Q: What chemical problem does this site on the head decoration protein pose for an antibody?

A: The site is mostly loops, rich in aspartate and glutamate, with a few lysines and small hydrophobic patches. Covering a carboxylate strips away its water, so a binder has to offer hydrogen bonds or opposite charge in return.

Q: The target sequence is: MKMFEQIGEFTPDSLITSEDFSILKEGIGLKAGQGVLKRGSLIVKSEKAGYLAGTADIEGKIFGILTDDTDTGADAAGDNIPAVCYQTGNFNRAAVIVAEGATVDTYEDDMKAVSLFLRNVQKYE

The starting antibody Fv is: VH: QVQLVQSGAEVKKPGASVKVSCKAFGYDFTDYFIHWVRQAPGQGLEWVGWISSKYGITNYAQKFQGRVTMTRDTSISTAYMELSRLRSDDTAVYYCARRLSDDQGLGIWGQGTMVTVSS VL: DIQMTQSPSSVSASVGDRVTIACRASESIRGNLNWYQQRPGKAPQLLIYAASRLESGVPSRFSGSGSGTDFTLTINSLQPEDFATYYCQQYFGYPRTFGGGTKLEIK

Predicted structure:
């Protein structure tokens, strides 16, 4: 039996802006050696492995948005690390993460094509 | 089959600019970055930078920052490298190249474009 | 920048000889090293990636070894087509950098 337990209170998550869509999830093996990839990381798939979008000289195809922080380690020689990505949804543009030196806006049209939608979120408070 | 074909040789004066093209054949151009590497006569290889064919994101060696611009046109599967304010030490063969796969080095190379900068 | 130092800069050898070419990185690049062969007037060709992995179609007389900062390319039983210039290249950091090259000449 696997234990999936969310105990206690959590701050409202700024990543998902709307639950009007059915949220689909799918597994992927993340390439080792990318460090800690945070929830909200945009993931591309290339040759059976997941990469943070904007990873140096890897093109890849938009796969999804990482559901949970995942430590891929510092050593690229390791096995792929299992993770889960959202396949659809409405996402806060400011909360979606890409590699340093890239911007999420670059990927927006391709994200739309696979039902990953970027929204601008304004908050009072 | 898979190949990169570059534009022809160029002769330029100091201070001018040059734009080299690199047309891809035999594969989906948007699947691989295009790297640019140069080689001065009798010298070694020097990495200039790369461009994402799909998104146009670039990375330039610091030595060329401010003088090099890499672009691409996905509708004709072509990458470009423009080098401005040319100097005599920019005289080199300029290659475009791509990886063979994510885990392999640059295995597909263009034939090279000689750029000569002389007064 | 990660500096790559190749030695020797040139070597004379005969067909059938064994040749070893060294490449040293100024800081650890782990196993992120390629070797290229360049014949005169031609574009470079990938021989070895990940320090020791032979590219498809490369003869088994070529081998690569090393990790960290010190790497070698070995050519066993030289053939006439092996007389060329050889470059190492790191892909651990930016900018990508090449060694200065080793010209392998017929004795």
């Amino acid at each position: 039996m696997k234990m999936f337990e969310q105990i206690g209170e959590f701050t409202p998550d700024s990543l998902i802006t709307s639950e009007d869509f059915s949220i689909l999830k799918e597994g992927i093996g993340l390439k080792a050696g990318q460090g800690v990839l945070k929830r909200g990381s945009l993931i591309v798939k290339s040759e059976k492995a997941g990469y943070l979008a904007g990873t140096a000289d890897i093109e890849g195809k938009i796969f999804g948005i990482l559901t949970d922080d995942t430590d891929t380690g510092a050593d690229a020689a390791g096995d792929n690390i299992p993770a889960v990505c959202y396949q659809t949804g409405n996402f806060n543009r400011a909360a979606v993460i890409v590699a340093e030196g890239a911007t999420v806006d670059t990927y927006e049209d391709d994200m739309k094509a696979v039902s990953l939608f970027l929204r601008n979120v304004q908050k009072y408070e | 089959q898979v190949q990169l074909v570059q534009s022809g040789a160029e002769v330029k004066k100091p201070g001018a600019s040059v734009k080299v093209s690199c047309k891809a054949f035999g594969y989906d151009f948007t699947d691989y970055f295009i790297h640019w590497v140069r080689q001065a006569p009798g010298q070694g290889l020097e990495w200039v930078g790369w461009i994402s064919s799909k998104y146009g994101i670039t990375n330039y060696a610091q030595k060329f920052q401010g003088r090099v611009t890499m672009t691409r046109d996905t509708s004709i599967s072509t990458a470009y490298m423009e080098l401005s304010r040319l100097r005599s030490d920019d005289t080199a063969v300029y290659y475009c190249a791509r990886r063979l796969s994510d885990d392999q080095g640059l295995g597909i190379w263009g034939q090279g474009t000689m750029v000569t900068v002389s007064s | 920048d990660i500096q790559m130092t190749q030695s020797p800069s040139s070597v004379s050898a005969s067909v059938g000889d064994r040749v070893t070419i060294a490449c040293r990185a100024s800081e650890s690049i782990r196993g992120n090293l390629n070797w290229y062969q360049q014949r005169p007037g031609k574009a470079p060709q990938l021989l070895i990636y990940a320090a020791s992995r032979l590219e498809s179609g490369v003869p088994s007389r070529f081998s690569g070894s090393g990790s960290g900062t010190d790497f070698t390319l070995t050519i066993n039983s030289l053939q006439p087509e092996d007389f060329a210039t050889y470059y190492c290249q790191q892909y651990f950091g930016y900018p990508r950098t090449f060694g200065g090259g080793t010209k392998l000449e017929i004795k």

How should I read the comparisons?

A: All structures and binding outcomes here are computational estimates, with no measurement behind them. Each trial alters the best design so far, the incumbent, and is compared with it. Residues are numbered sequentially along each chain, not by an antibody scheme.

Q: What happens with heavy-chain Tyr32Asn?

A: Predicted binding is far weaker. The tyrosine, in CDR-H1, only grazes target Glu47 and Glu59, and the variant has no reliably modelled pose. Such light contacts do not explain the loss, though the ring may support the shape of its own loop.

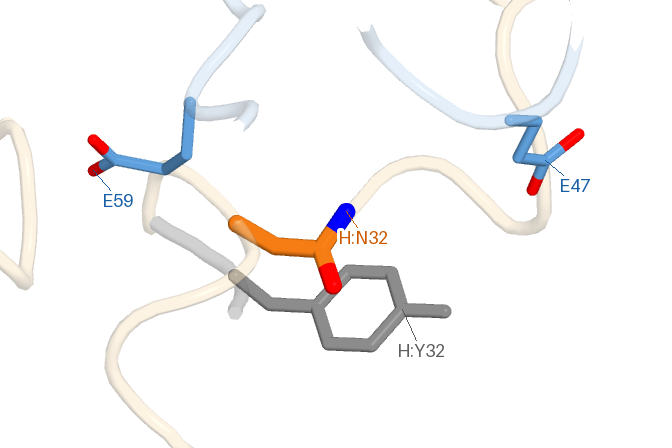
Heavy-chain Tyr32Asn near target Glu47 and Glu59, with the old side chain gray, the new one orange and target residues blue. Each close-up shows one of several predicted models, with close polar atoms joined by dashes; the description keeps to bonds found in a majority of the models.

Q: And heavy-chain Ser52Thr?

A: It brings a large predicted loss. This CDR-H2 serine hydrogen-bonds to target Glu59, and with threonine the complex cannot be placed with confidence. Threonine keeps a hydroxyl, so its extra methyl may crowd the site or turn that hydroxyl away.

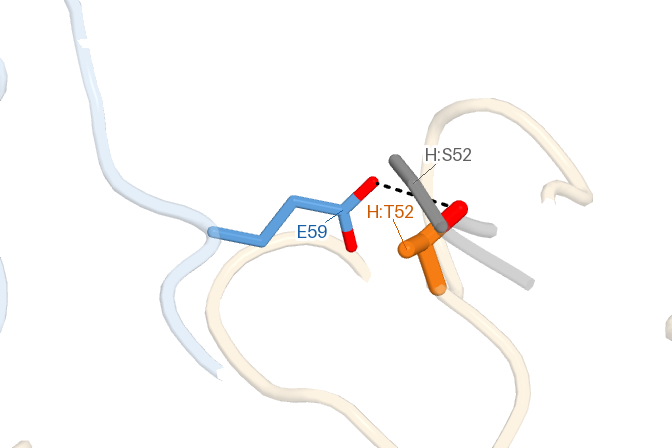
Heavy-chain Ser52Thr beside target Glu59.

Q: What does light-chain Asn32His do?

A: It is expected to enhance affinity, and the variant becomes the incumbent. The CDR-L1 asparagine has no consistent target contact, while histidine brushes target Ala76. Elsewhere, heavy-chain Tyr32 gains a hydrogen bond to target Glu47 and heavy-chain Arg99 settles against target Asp57, suggesting a better overall fit.

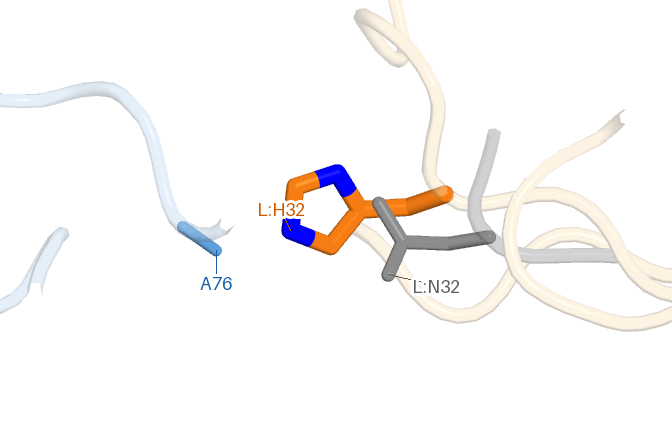
Light-chain Asn32His beside target Ala76.

Q: How does heavy-chain Tyr55Arg fare?

A: Predicted binding is much weaker. The CDR-H2 tyrosine lies against target Thr106, Tyr107 and Asp110 and hydrogen-bonds to that aspartate. Arginine yields no dependable pose. Its charge could suit an aspartate, but apparently cannot replace a flat ring and hydroxyl on this helical patch.

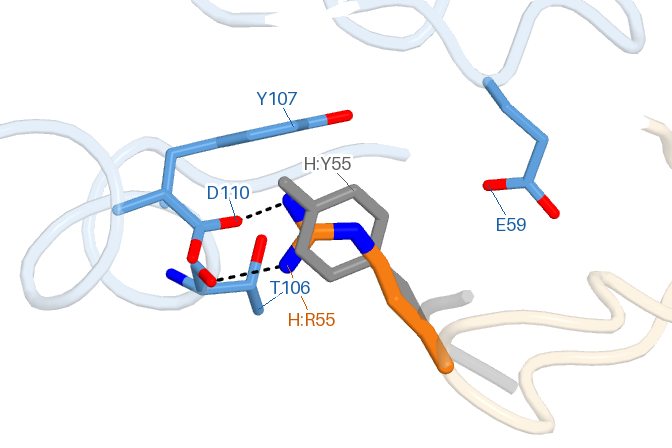
Heavy-chain Tyr55Arg with target Glu59, Thr106, Tyr107 and Asp110.

Q: What about heavy-chain Ser53Gly together with heavy-chain Asp103Thr?

A: The pair is expected to reduce affinity sharply. In the incumbent, Ser53 in CDR-H2 makes a backbone hydrogen bond with target Glu59, and Asp103 in CDR-H3 forms a salt bridge with target Lys31. The variant's placement is uncertain. Glycine may loosen its loop and threonine removes a charge, but their effects cannot be separated.

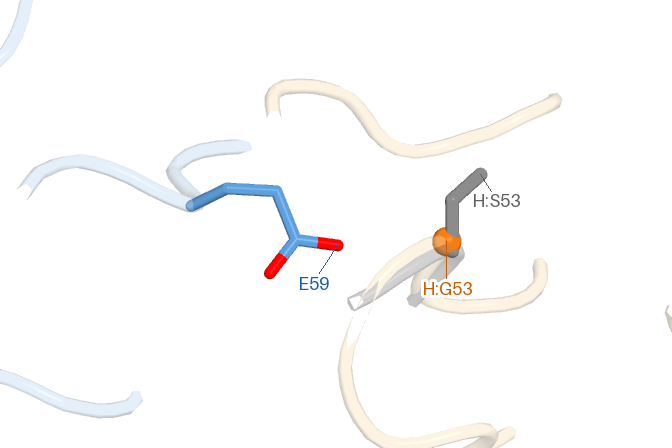
Heavy-chain Ser53Gly beside target Glu59.

Q: What follows from heavy-chain Trp50Leu?

A: A large predicted loss follows. The CDR-H2 tryptophan rests on target Ala56, whereas leucine only just reaches target Asp57. Heavy-chain Arg99 also loses its salt bridge to that aspartate as CDR-H3 contacts rearrange. The broad indole probably fills space that leucine cannot, helping to seat this target loop.

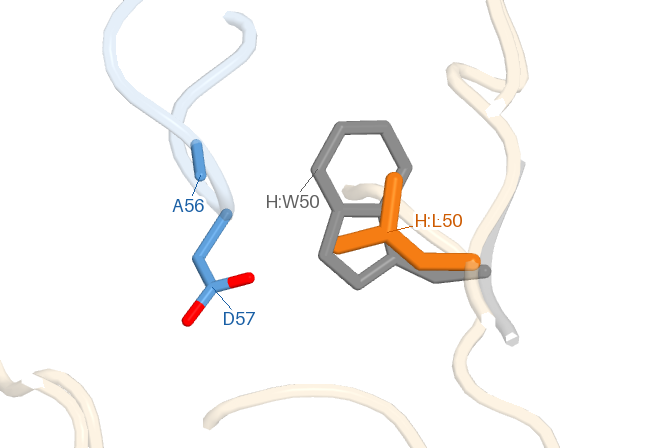
Heavy-chain Trp50Leu with target Ala56 and Asp57.

Q: How do heavy-chain Tyr32His and His35Asn do together?

A: Predicted binding is weaker. In CDR-H1, Tyr32 hydrogen-bonds to target Glu47, while His35 presses against target Asp57 and hydrogen-bonds to it. Both bonds disappear, leaving the new histidine skimming target Glu59 and the asparagine skimming target Asp57. The shorter side chains may lack reach, though neither can be blamed alone.

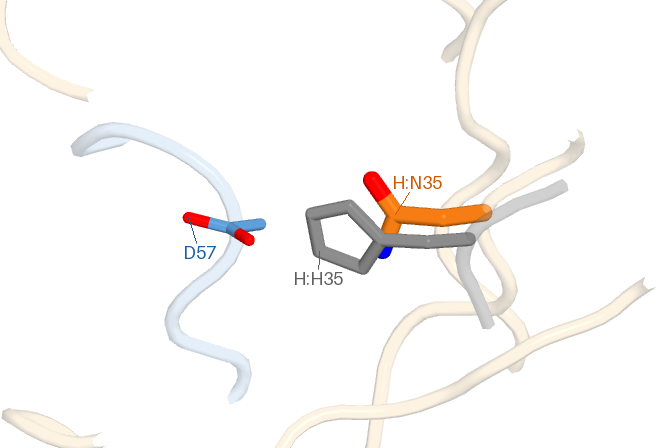
Heavy-chain His35Asn beside target Asp57.

Q: And light-chain Tyr94Ser?

A: This gives a predicted gain and is carried forward. The CDR-L3 tyrosine sits against target Ala56, while serine makes no lasting target contact. Heavy-chain Trp50 gains packing against target Asp57, so removing the bulky ring may let that target loop settle closer to the heavy chain.

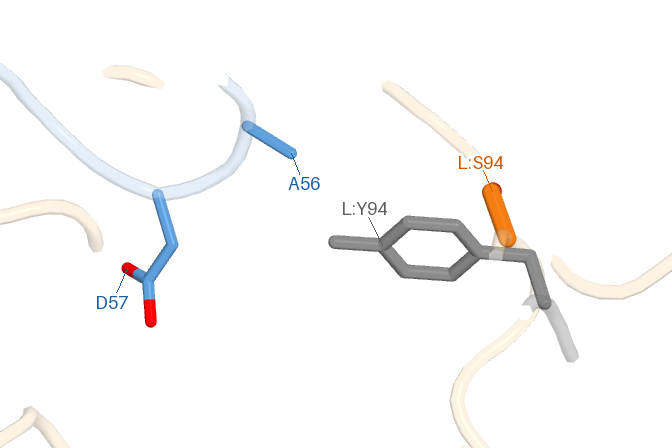
Light-chain Tyr94Ser with target Ala56 and Asp57.

Q: What does heavy-chain Phe33Tyr do?

A: Predicted binding is essentially unchanged, so the incumbent keeps phenylalanine. Either ring at this CDR-H1 position lies across target Asp57, Ile58 and Glu59. The shared aromatic surface seems to do the work, with no target hydrogen bond appearing for the added hydroxyl.

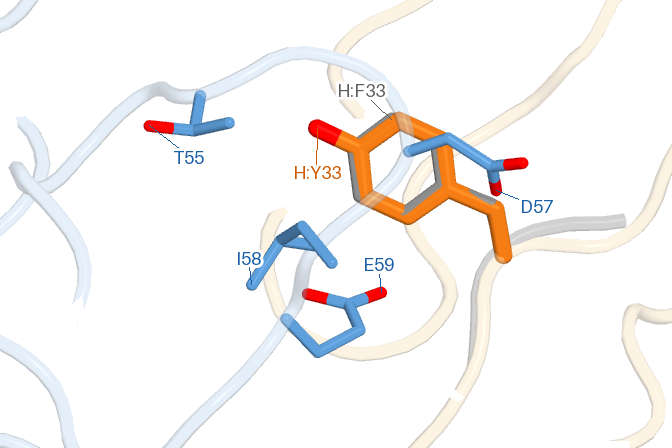
Heavy-chain Phe33Tyr with target Thr55, Asp57, Ile58 and Glu59.

Q: How about heavy-chain Ser52Tyr?

A: It is expected to reduce affinity greatly. The serine that hydrogen-bonds to target Glu59 is gone, and no trustworthy pose emerges. Threonine and tyrosine both carry a hydroxyl and both fare badly, which suggests that this position needs serine's small size and exact geometry.

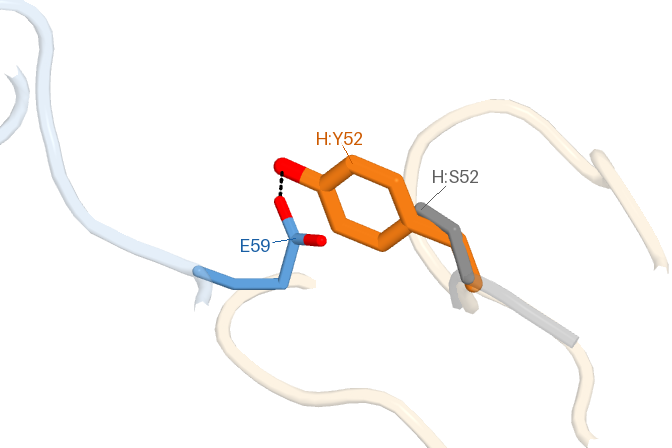
Heavy-chain Ser52Tyr beside target Glu59.

Q: What is the outcome of heavy-chain Arg99Leu?

A: The predicted loss is large. This CDR-H3 arginine engages target Asp57 through packing, a salt bridge and a hydrogen bond to its backbone. Leucine retains only the packing. Light-chain Arg96 picks up a salt bridge to the same aspartate, but that apparently cannot make up for the missing polar contacts.

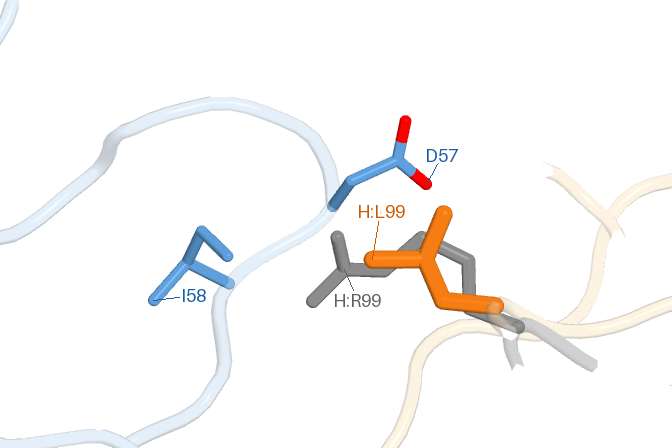
Heavy-chain Arg99Leu with target Asp57 and Ile58.

Q: What about heavy-chain Gln104Arg with light-chain Gly31Thr?

A: Predicted binding is stronger, and both substitutions join the incumbent. Heavy-chain position 104, in CDR-H3, has no stable target contact before or after. The CDR-L1 glycine has none either, but threonine nestles against target Asp75 and hydrogen-bonds to it and to the backbone of target Ala76. Heavy-chain Arg99 also gains a salt bridge with target Glu47. Threonine's hydroxyl, able to donate and accept hydrogen bonds, is a plausible cause, but this trial does not isolate it.

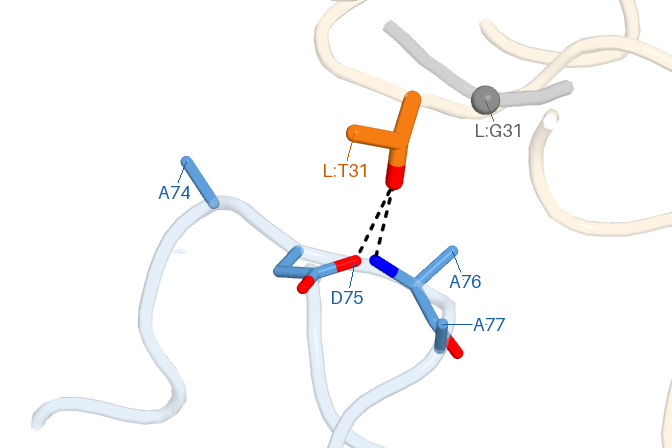
Light-chain Gly31Thr with target Ala74, Asp75, Ala76 and Ala77.

Q: And light-chain Glu55Gln?

A: It is expected to reduce affinity. Neither residue at this CDR-L2 position keeps contact with the target. Still, target Glu47 loses its salt bridge with heavy-chain Arg99 and its backbone hydrogen bond with heavy-chain Asp102. The effect looks indirect, perhaps because the glutamate's charge helps position CDR-H3.

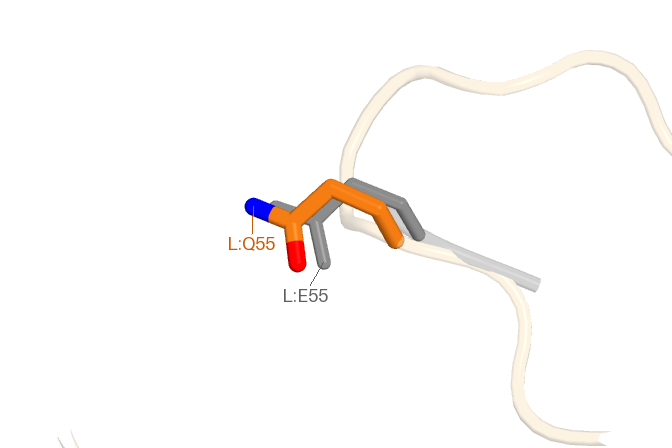
Light-chain Glu55Gln, with no target residue close enough to draw.

Q: How does light-chain Arg96Met fare?

A: Predicted binding is far weaker. The CDR-L3 arginine only lightly touches target Ala56 and Asp57 in the incumbent, while methionine packs against that aspartate. Meanwhile, heavy-chain Arg99 loses its bonds to target Ser46 and Glu47. Nonpolar packing is probably a poor exchange for positive charge near a carboxylate.

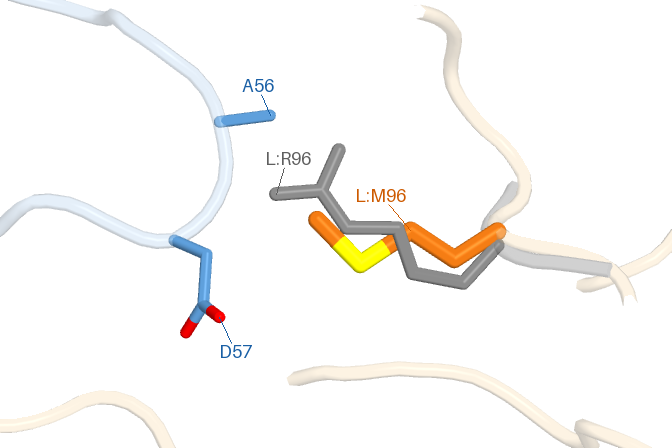
Light-chain Arg96Met with target Ala56 and Asp57.

Q: What happens with heavy-chain Ser53Ile plus light-chain Arg30Ser?

A: They produce a large predicted loss. Isoleucine preserves the backbone hydrogen bond with target Glu59. In CDR-L1, arginine bonds to the backbone of target Gly33 and leans on target Ala74, whereas serine bonds only to that alanine's backbone. The salt bridge between heavy-chain Arg99 and target Glu47 also goes. Serine's shorter reach, isoleucine's bulk or both could be responsible.

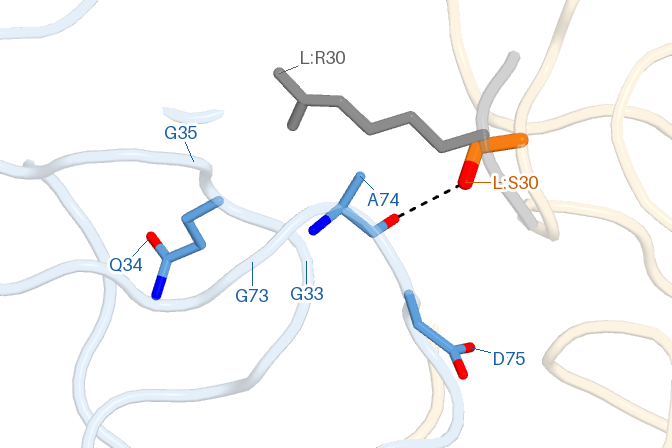
Light-chain Arg30Ser with target Gly33, Gln34, Gly35, Gly73, Ala74 and Asp75.

Q: What does light-chain Pro95Ser do?

A: It is expected to enhance affinity and is kept. Neither residue at this CDR-L3 position holds a target contact. Heavy-chain Phe33 gains packing against target Ala56, and heavy-chain Asp103 no longer sits near the like charge of target Asp57. Freeing the backbone from proline's ring may allow these adjustments.

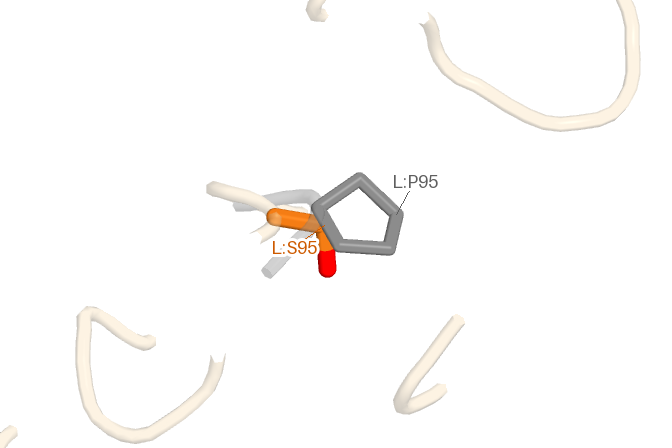
Light-chain Pro95Ser, with no target residue near enough to show.

Q: And heavy-chain Lys54His?

A: Predicted affinity stays about level, so lysine remains. Both residues at this CDR-H2 position make a backbone hydrogen bond with target Glu59. Histidine replaces the salt bridge to target Asp110 with a hydrogen bond, and heavy-chain Tyr55 gains packing there, which may balance the exchange.

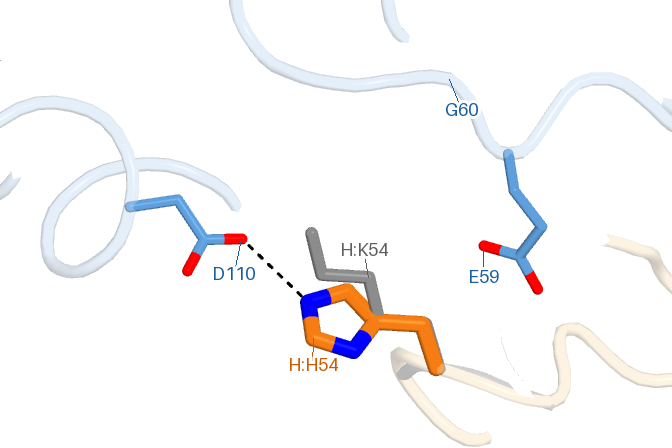
Heavy-chain Lys54His with target Glu59, Gly60 and Asp110.

Q: Which design ranks best overall?

A: It carries heavy-chain Gln104Arg and light-chain Gly31Thr, Asn32His, Tyr94Ser and Pro95Ser. Its predicted binding is far stronger than the starting design's, and its interface is modelled with confidence.

Its sequence is: VH: QVQLVQSGAEVKKPGASVKVSCKAFGYDFTDYFIHWVRQAPGQGLEWVGWISSKYGITNYAQKFQGRVTMTRDTSISTAYMELSRLRSDDTAVYYCARRLSDDRGLGIWGQGTMVTVSS VL: DIQMTQSPSSVSASVGDRVTIACRASESIRTHLNWYQQRPGKAPQLLIYAASRLESGVPSRFSGSGSGTDFTLTINSLQPEDFATYYCQQYFGSSRTFGGGTKLEIK

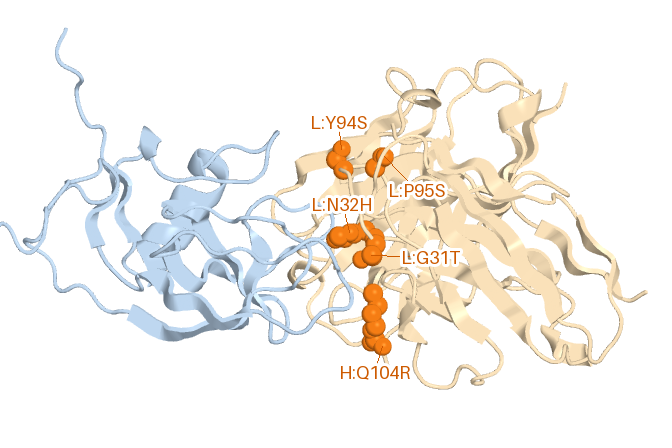
The whole final complex, with the target pale blue, the binder pale orange and side chains that differ from the start as orange spheres.

Q: So what does this target want from a binder?

A: The predictions favor a mixed aromatic and polar grip on the target loop from Ala56 to Glu59. Heavy-chain Phe33 and Trp50 supply the rings, with tyrosine tolerated at position 33. Heavy-chain His35 and Arg99 hydrogen-bond to target Asp57, with light-chain Arg96 nearby, and the small heavy-chain Ser52 serves target Glu59.

Around that core, they favor heavy-chain Tyr32 and Arg99 at target Glu47, heavy-chain Tyr55 against the helical patch, and lysine or histidine at heavy-chain position 54 for target Asp110. Light-chain Arg30, Thr31 and His32 add hydrogen bonds to the target loops around Gly33 and Asp75. Serine is preferred at light-chain positions 94 and 95, and glutamate at light-chain position 55, apparently for indirect reasons.

The predictions argue against enlarging heavy-chain Ser52, giving up the rings at heavy-chain positions 32, 50 and 55, or making heavy-chain Arg99 or light-chain Arg96 nonpolar. Even on this acidic surface, positive charge is expected to help only where the side chain also fits.